Editing a nanobody against MraZ

The target is MraZ, a bacterial transcriptional regulator, here from a member of the Deltaproteobacteria, and the binder is a nanobody. All the structures and outcomes that follow are computed predictions, and none comes from an experiment.

Target sequence: MGNPAPANGMFRGNFEHVVDDKGRVAIPARFREALSGLHEERLVVTKFGHRGRRCLDAYPLGTWRRFERRILSKNRFHQRVIAFSNYYVGGAQECQLDGQGRILIPDDLRKYARLGRAAMFAGDIDKFRIWNTETWQEVFEKDEHFVLDNPELLAELEL

Starting nanobody: QVQLQESGGGLVQAGGSLRLSCAASGSTFSRLDMGWYRQAPGKQRELLASIRSDGITEYADSVKDRFTISRDNAKNTVYLQINSLKPEDTAVYYCNSKDTSPDGYVQRYWGQGTQVTVSS

Computed backbone of the complex, before any changes:
Amino acid sequence: MGNPAPANGMFRGNFEHVVDDKGRVAIPARFREALSGLHEERLVVTKFGHRGRRCLDAYPLGTWRRFERRILSKNRFHQRVIAFSNYYVGGAQECQLDGQGRILIPDDLRKYARLGRAAMFAGDIDKFRIWNTETWQEVFEKDEHFVLDNPELLAELEL
Amino acid sequence: QVQLQESGGGLVQAGGSLRLSCAASGSTFSRLDMGWYRQAPGKQRELLASIRSDGITEYADSVKDRFTISRDNAKNTVYLQINSLKPEDTAVYYCNSKDTSPDGYVQRYWGQGTQVTVSS
Repeated sequence: MGNPAPANGMFRGNFEHVVDDKGRVAIPARFREALSGLHEERLVVTKFGHRGRRCLDAYPLGTWRRFERRILSKNRFHQRVIAFSNYYVGGAQECQLDGQGRILIPDDLRKYARLGRAAMFAGDIDKFRIWNTETWQEVFEKDEHFVLDNPELLAELEL
Repeated sequence: QVQLQESGGGLVQAGGSLRLSCAASGSTFSRLDMGWYRQAPGKQRELLASIRSDGITEYADSVKDRFTISRDNAKNTVYLQINSLKPEDTAVYYCNSKDTSPDGYVQRYWGQGTQVTVSS
């Protein structure tokens, strides 16, 4: 019997999941399948933002380590590298999947992204994002309008 | 799978009231969280009020003094009483249900909406 066609190690789809009172949230089943294909039970979660709205980036640990190696190859005395590292790398926190497929999102990251009783998981190919659900809806509507209002966008991106 | 049908909209003068209803079918209503949203032309859809399966309610600040959400589990229906209506309340009003699986996955269902028009 062949495996279903989800690409191992790739995160696709949007899924809303509840966040419990302690800040635990189940990782979507499709994303747990991707993590299993990578043999990963640890995520690295950090701050991110788009359109001035805050969210979280979540990486499988191995993917995060490859990103860290790229940062190490840059001129780490350069002001732009220092600033980016303080924001993105210094605030990153490792989260372990528990036996129920949940992670605990640290309190400072939940506050940064303004997570409430629910979060939207948005796949981003080799990582995913975690959004406040209402914020995600607002951001997606703006992104949708931008894409629909720019019919030559795919050609401009060479897609 | 949940099916939702709104009713009770219409034309009303400013200062008036309406009672919106949303009938649900296709699942066990008593476990659903229910909510009311509205969308005016050219605006984003806005959450107005929600009522959890355990009866806890929440309201948007913009409407909390004028709108009341309630549910009747025996009739599989959620209501929104909308009082002291203003022309700015003119919109299509949507019912929403939220069904949460044991692993925390949230499935949302929407009705087709009911128009509320408030004349000055």

The site centres on a target strand that includes Glu16, His17 and Val18, with Arg117 in a nearby loop and Glu138 and Glu141 on a helix. The nanobody's CDR3 runs along the strand, pairing backbone to backbone, while its framework Gln44 reaches the helix. Numbering is sequential along each chain and follows no antibody scheme. Each trial modifies the incumbent, the best design so far, which to begin with is the starting nanobody.

The first trial is Y105F, in CDR3. The binder's Tyr105 packs against the target's Phe15 and His17, with a backbone hydrogen bond to His17. Predicted affinity for the target falls steeply, and the variant has no reliable bound pose. Only a hydroxyl has been removed, and the contacts do not explain why that should cost so much.

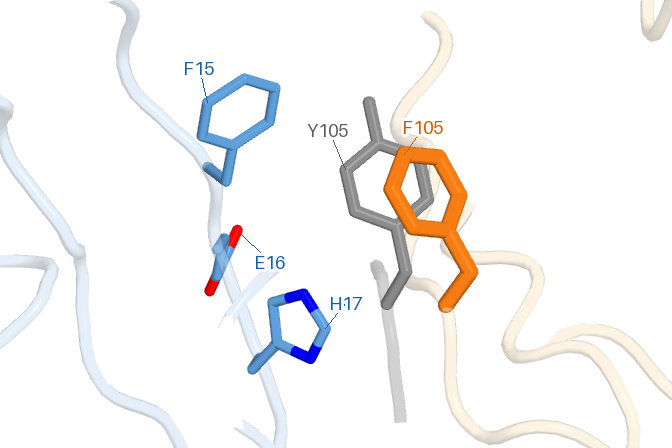
Y105F overlaid on the incumbent's pose near target Phe15, Glu16 and His17, with the old side chain gray, the new one orange and target residues blue. The close-ups each come from a single predicted structure, whose polar contacts are dashed; the discussion ignores those that don't recur across predictions.

Trial 2 is G104A+Y105R+R108K, all in CDR3. Besides the Tyr105 contacts, this involves Gly104, whose backbone hydrogen-bonds to that of the target's Val18, and Arg108, which forms a salt bridge with the target's Glu16. Introduced into the incumbent, the edits produce a large predicted loss in binding, and no convincing complex emerges. Three contacting residues have changed at once, so none can be singled out.

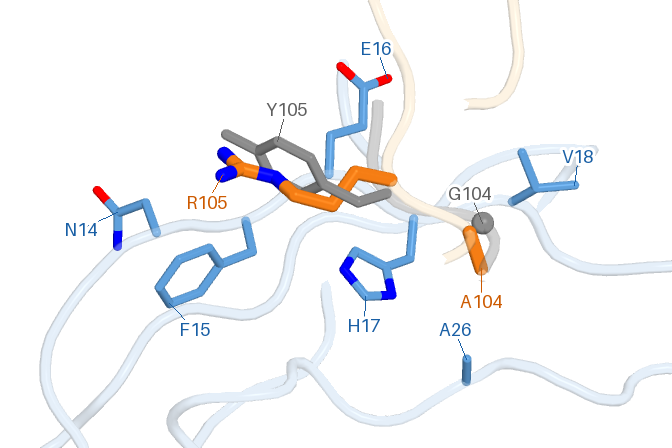
Y105R and G104A, with target Asn14 through Val18 and Ala26.

Trial 3 is V106T. The binder's Val106 pairs its backbone with the target's Glu16 and packs against Glu16 and His17. The predicted effect is that binding gets much weaker, again without a dependable pose. Threonine has nearly the shape of valine but trades a methyl for a hydroxyl, which suggests that this spot needs a nonpolar surface.

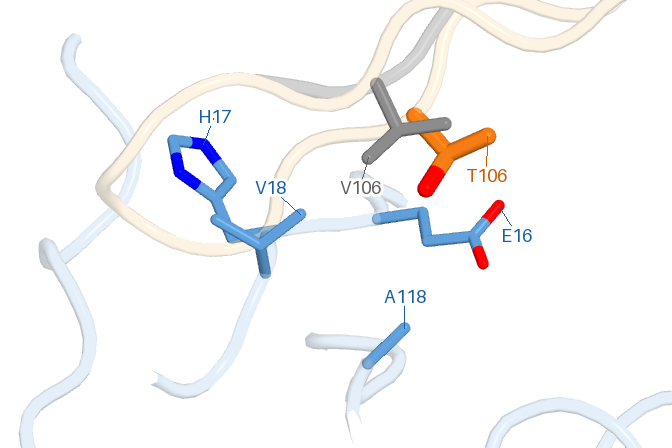
V106T overlaid on the incumbent's pose, with target Glu16, His17, Val18 and Ala118.

Trial 4, R108E, reverses the charge of the binder residue that bridges to the target's Glu16. Predicted affinity drops sharply, and the nanobody cannot be placed with confidence. Presumably the salt bridge is lost, and a carboxylate facing Glu16 may add repulsion. The starting design remains the incumbent.

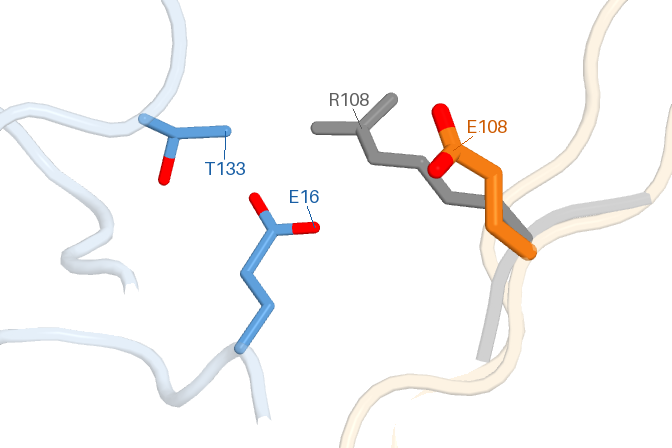
R108E overlaid on the incumbent's pose, with target Glu16 and Thr133.

Trial 5 is T100V+S101Q+V106I. In CDR3, Thr100 rests on the target's Val18, Ser101 has no lasting contact, and Val106 lies along Glu16 and His17. Together the edits produce a predicted gain in binding, and all three pass into the new incumbent. Val100 still packs on Val18, and Gln101 stays clear of the target. Ile106 keeps the valine's contacts and also reaches Val18. Elsewhere the binder's Arg52 comes to lie against the target's Arg117, while Tyr105 loses its backbone bond to His17. More hydrophobic cover for Val18 is a plausible reason for the gain, though this trial cannot divide the credit.

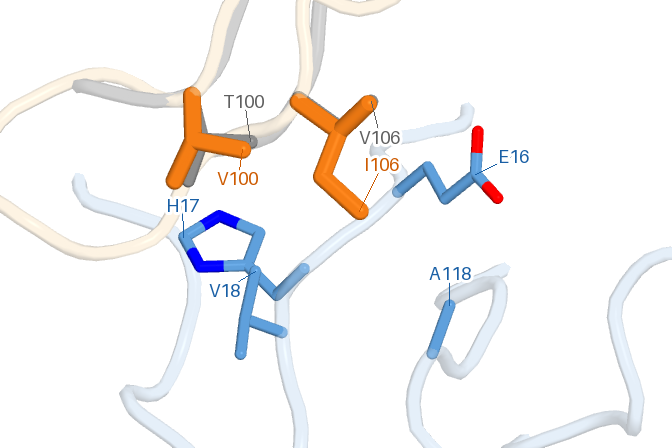
V106I and T100V, with target Glu16, His17, Val18 and Ala118.

Trial 6 is P102D, at a CDR3 proline that makes no steady contact with the target. Binding is expected to be about as strong as before, and the incumbent stands. The aspartate finds no partner either, so this part of the loop probably lies too far from the target for the added charge to matter.

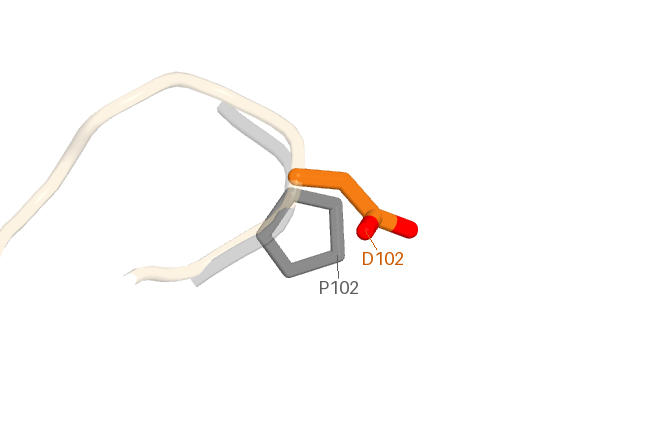
P102D, with no target residue near enough to be drawn.

Trial 7 is G104M, which puts a long side chain on the glycine that pairs with the backbone of the target's Val18. Predicted affinity falls, and the edit is dropped. The backbone bond survives, and Met104 adds packing against the target's Val18, Val25, Ala26 and Arg102, so more contact does not guarantee a better design. Glycine may allow a backbone shape or a close approach that methionine strains, although the contacts do not show this.

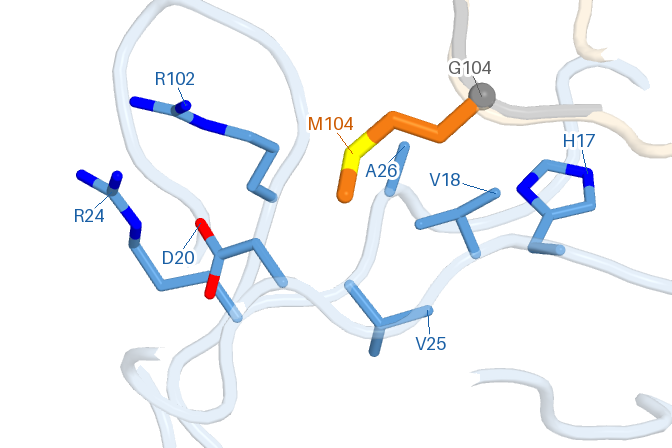
G104M, with target His17, Val18, Asp20, Arg24, Val25, Ala26 and Arg102.

Trial 8 is K98M, near the start of CDR3, where the lysine has no persistent contact with the target. The edit produces a predicted gain in binding and is carried forward. Met98 only grazes the target's Arg117, and the larger changes lie in the framework: Tyr37 hydrogen-bonds to the target's Glu134, Leu47 packs on the same glutamate, and Gln44 packs on Glu138. Tyr105 meanwhile lets go of Phe15. Removing a positive charge near Arg117 may help the nanobody settle against the helix, which would make the benefit largely indirect.

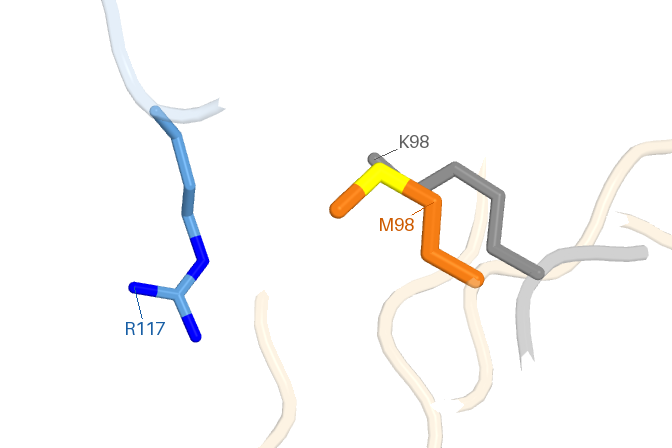
K98M, with target Arg117.

Trial 9 is D33Y+R52Y. In the current incumbent, Asp33 of CDR1 forms a salt bridge with the target's Arg117. Arg52 of CDR2 bridges to the target's Asp21 and lies against Arg117 despite their like charges. The predicted effect is weaker binding, so the pair is set aside. Tyr33 just brushes Val18, and Tyr52 keeps only the packing on Arg117. The binder's Asp54 picks up a salt bridge to Arg117 and Tyr105 returns to Phe15, but these apparently do not make up for the original bridges. Either edit, or both, could be responsible.

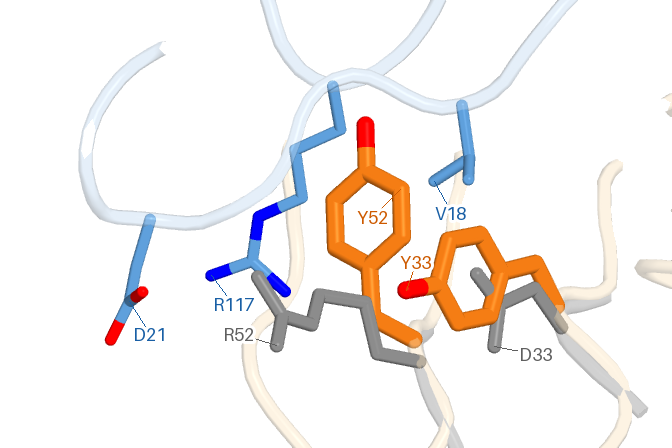
R52Y and D33Y, with target Val18, Asp21 and Arg117.

Trial 10 is I106W. The binder's Ile106 pairs with the backbone of Glu16 and now packs among the target's Glu16, His17, Val18 and Ala118. Computed affinity falls a long way, with no trustworthy pose. The indole is probably too bulky to fit while the two backbones stay paired. Taken with the threonine result, this suggests that the position needs a side chain both nonpolar and compact.

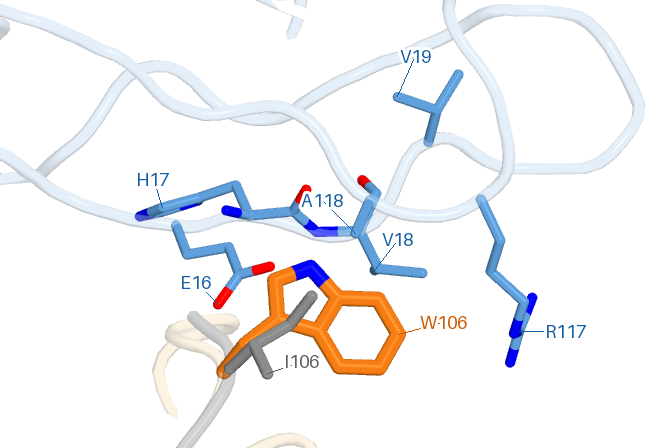
I106W overlaid on the incumbent's pose, with target Glu16 through Val19, Arg117 and Ala118.

Trial 11 is R108L, replacing the arginine that both packs against the target's Glu16 and forms a salt bridge with it. The edit produces a large predicted loss in binding and leaves no credible docked structure. Leucine brings no negative charge, so repulsion cannot be the whole story at this position. The simplest reading of both single edits is that the arginine's pairing with Glu16 is itself needed.

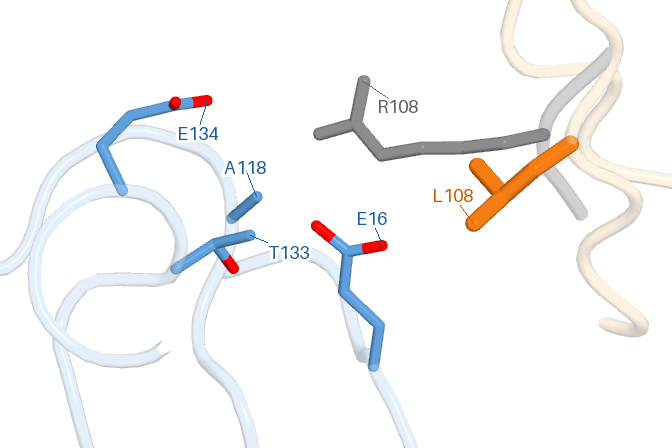
R108L overlaid on the incumbent's pose, with target Glu16, Ala118, Thr133 and Glu134.

Trial 12 is D33E+D99L+Q107P. The binder's Asp33 bridges to the target's Arg117, while Asp99 and Gln107 in CDR3 have no regular contact. Binding is predicted to get much weaker. Glu33 keeps the salt bridge, Leu99 and Pro107 still do not engage the target, and Gln44 loses its packing on Glu141, which hardly accounts for so large a drop. A proline between Ile106 and Arg108 might distort the strand that presents them, but the edits are not tested separately.

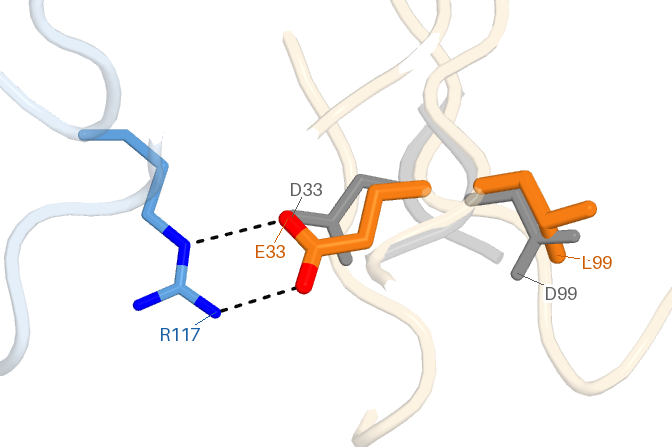
D33E and D99L, with target Arg117.

Trial 13 is R52L+Y105K. The binder's Arg52 bridges to the target's Asp21 and lies on Arg117, and Tyr105 packs on His17. Predicted affinity falls, and the incumbent is unchanged. Leu52 and Lys105 preserve the packing on Arg117 and His17 respectively, but the bridge to Asp21 is gone. Both variants lacking Arg52 fare worse, consistent with that bridge outweighing the nearby like charge, though each carries a second edit.

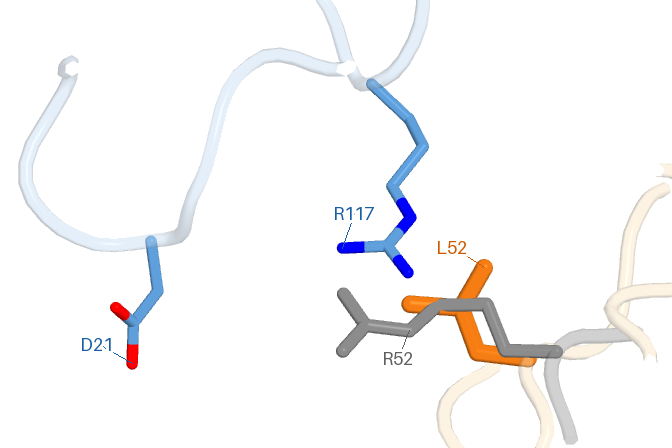
R52L, with target Asp21 and Arg117.

Trial 14 is V100T, which restores the original residue where the binder's Val100 packs on the target's Val18. It produces a predicted loss in binding, so valine stays. Thr100 still touches Val18 and Tyr105 regains Phe15, but Gln44 loses its hydrogen bond and packing with Glu141, and Arg52 loses its bridge to Asp21. This isolates one edit from trial 5 and shows that valine helps in the present background, perhaps because a fully nonpolar contact with Val18 steadies the whole pose.

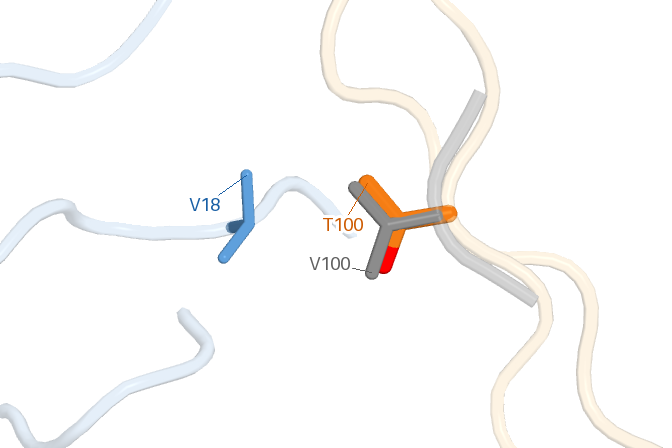
V100T, with target Val18.

Trial 15 is S53P+Y105S. Ser53 in CDR2 makes no steady contact, and Tyr105 packs on the target's His17. The expected effect is that binding gets stronger, and the variant becomes the incumbent. Pro53 does not engage the target, and Ser105 still rests on His17, so the contacts offer no explanation. Proline may stiffen CDR2 beside Arg52, but neither edit is tested alone. The aromatic ring at 105 is evidently dispensable in this background, which makes the early phenylalanine result hard to generalize.

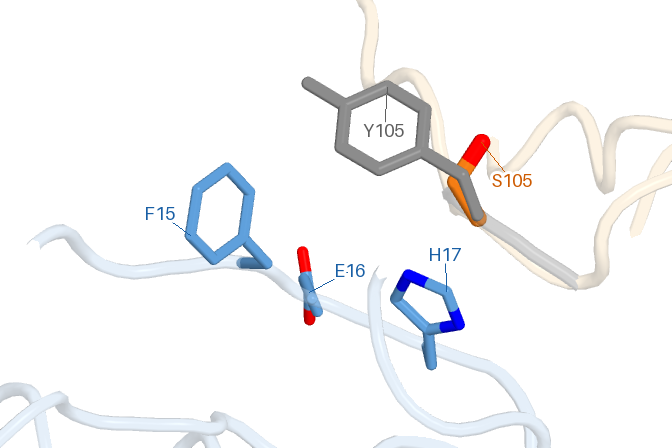
Y105S, with target Phe15, Glu16 and His17.

That design is the best of the run. It carries S53P+K98M+T100V+S101Q+Y105S+V106I, has a confidently modelled interface, and is predicted to bind far better than the starting nanobody.

Final nanobody: QVQLQESGGGLVQAGGSLRLSCAASGSTFSRLDMGWYRQAPGKQRELLASIRPDGITEYADSVKDRFTISRDNAKNTVYLQINSLKPEDTAVYYCNSMDVQPDGSIQRYWGQGTQVTVSS

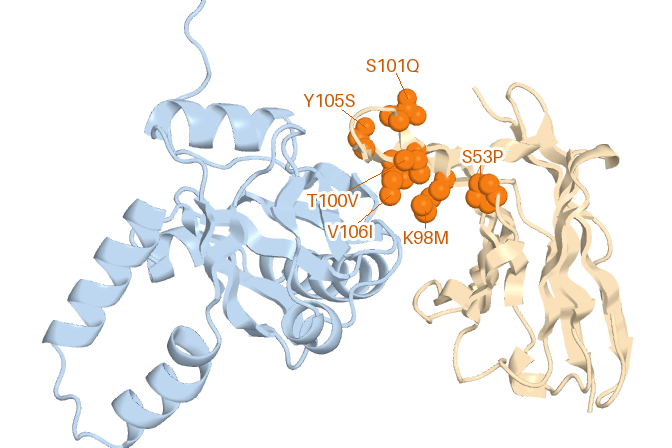
The whole final complex, with the target pale blue, the binder pale orange and the side chains that differ from the start as orange spheres.

For this target, the predictions favor a CDR3 that pairs its backbone with the strand at Glu16 and Val18, through binder positions 106 and 104. They prefer glycine to methionine at 104, valine to threonine at 100, and a compact aliphatic residue such as isoleucine at 106. Arginine at 108 should face the target's Glu16. Serine serves against His17 at 105, at least alongside Pro53, while 102 appears tolerant.

Around that core, the predictions favor keeping the binder's Asp33 opposite the target's Arg117 and its Arg52 opposite Asp21, though that evidence comes from combined edits. Methionine is preferred to lysine at 98, and the framework's Tyr37, Leu47 and Gln44, themselves never edited, meet the helix at Glu134 and Glu141. The changes to avoid are a polar or bulky side chain at 106, loss of the positive charge at 108, added bulk at 104 and, more tentatively, proline at 107.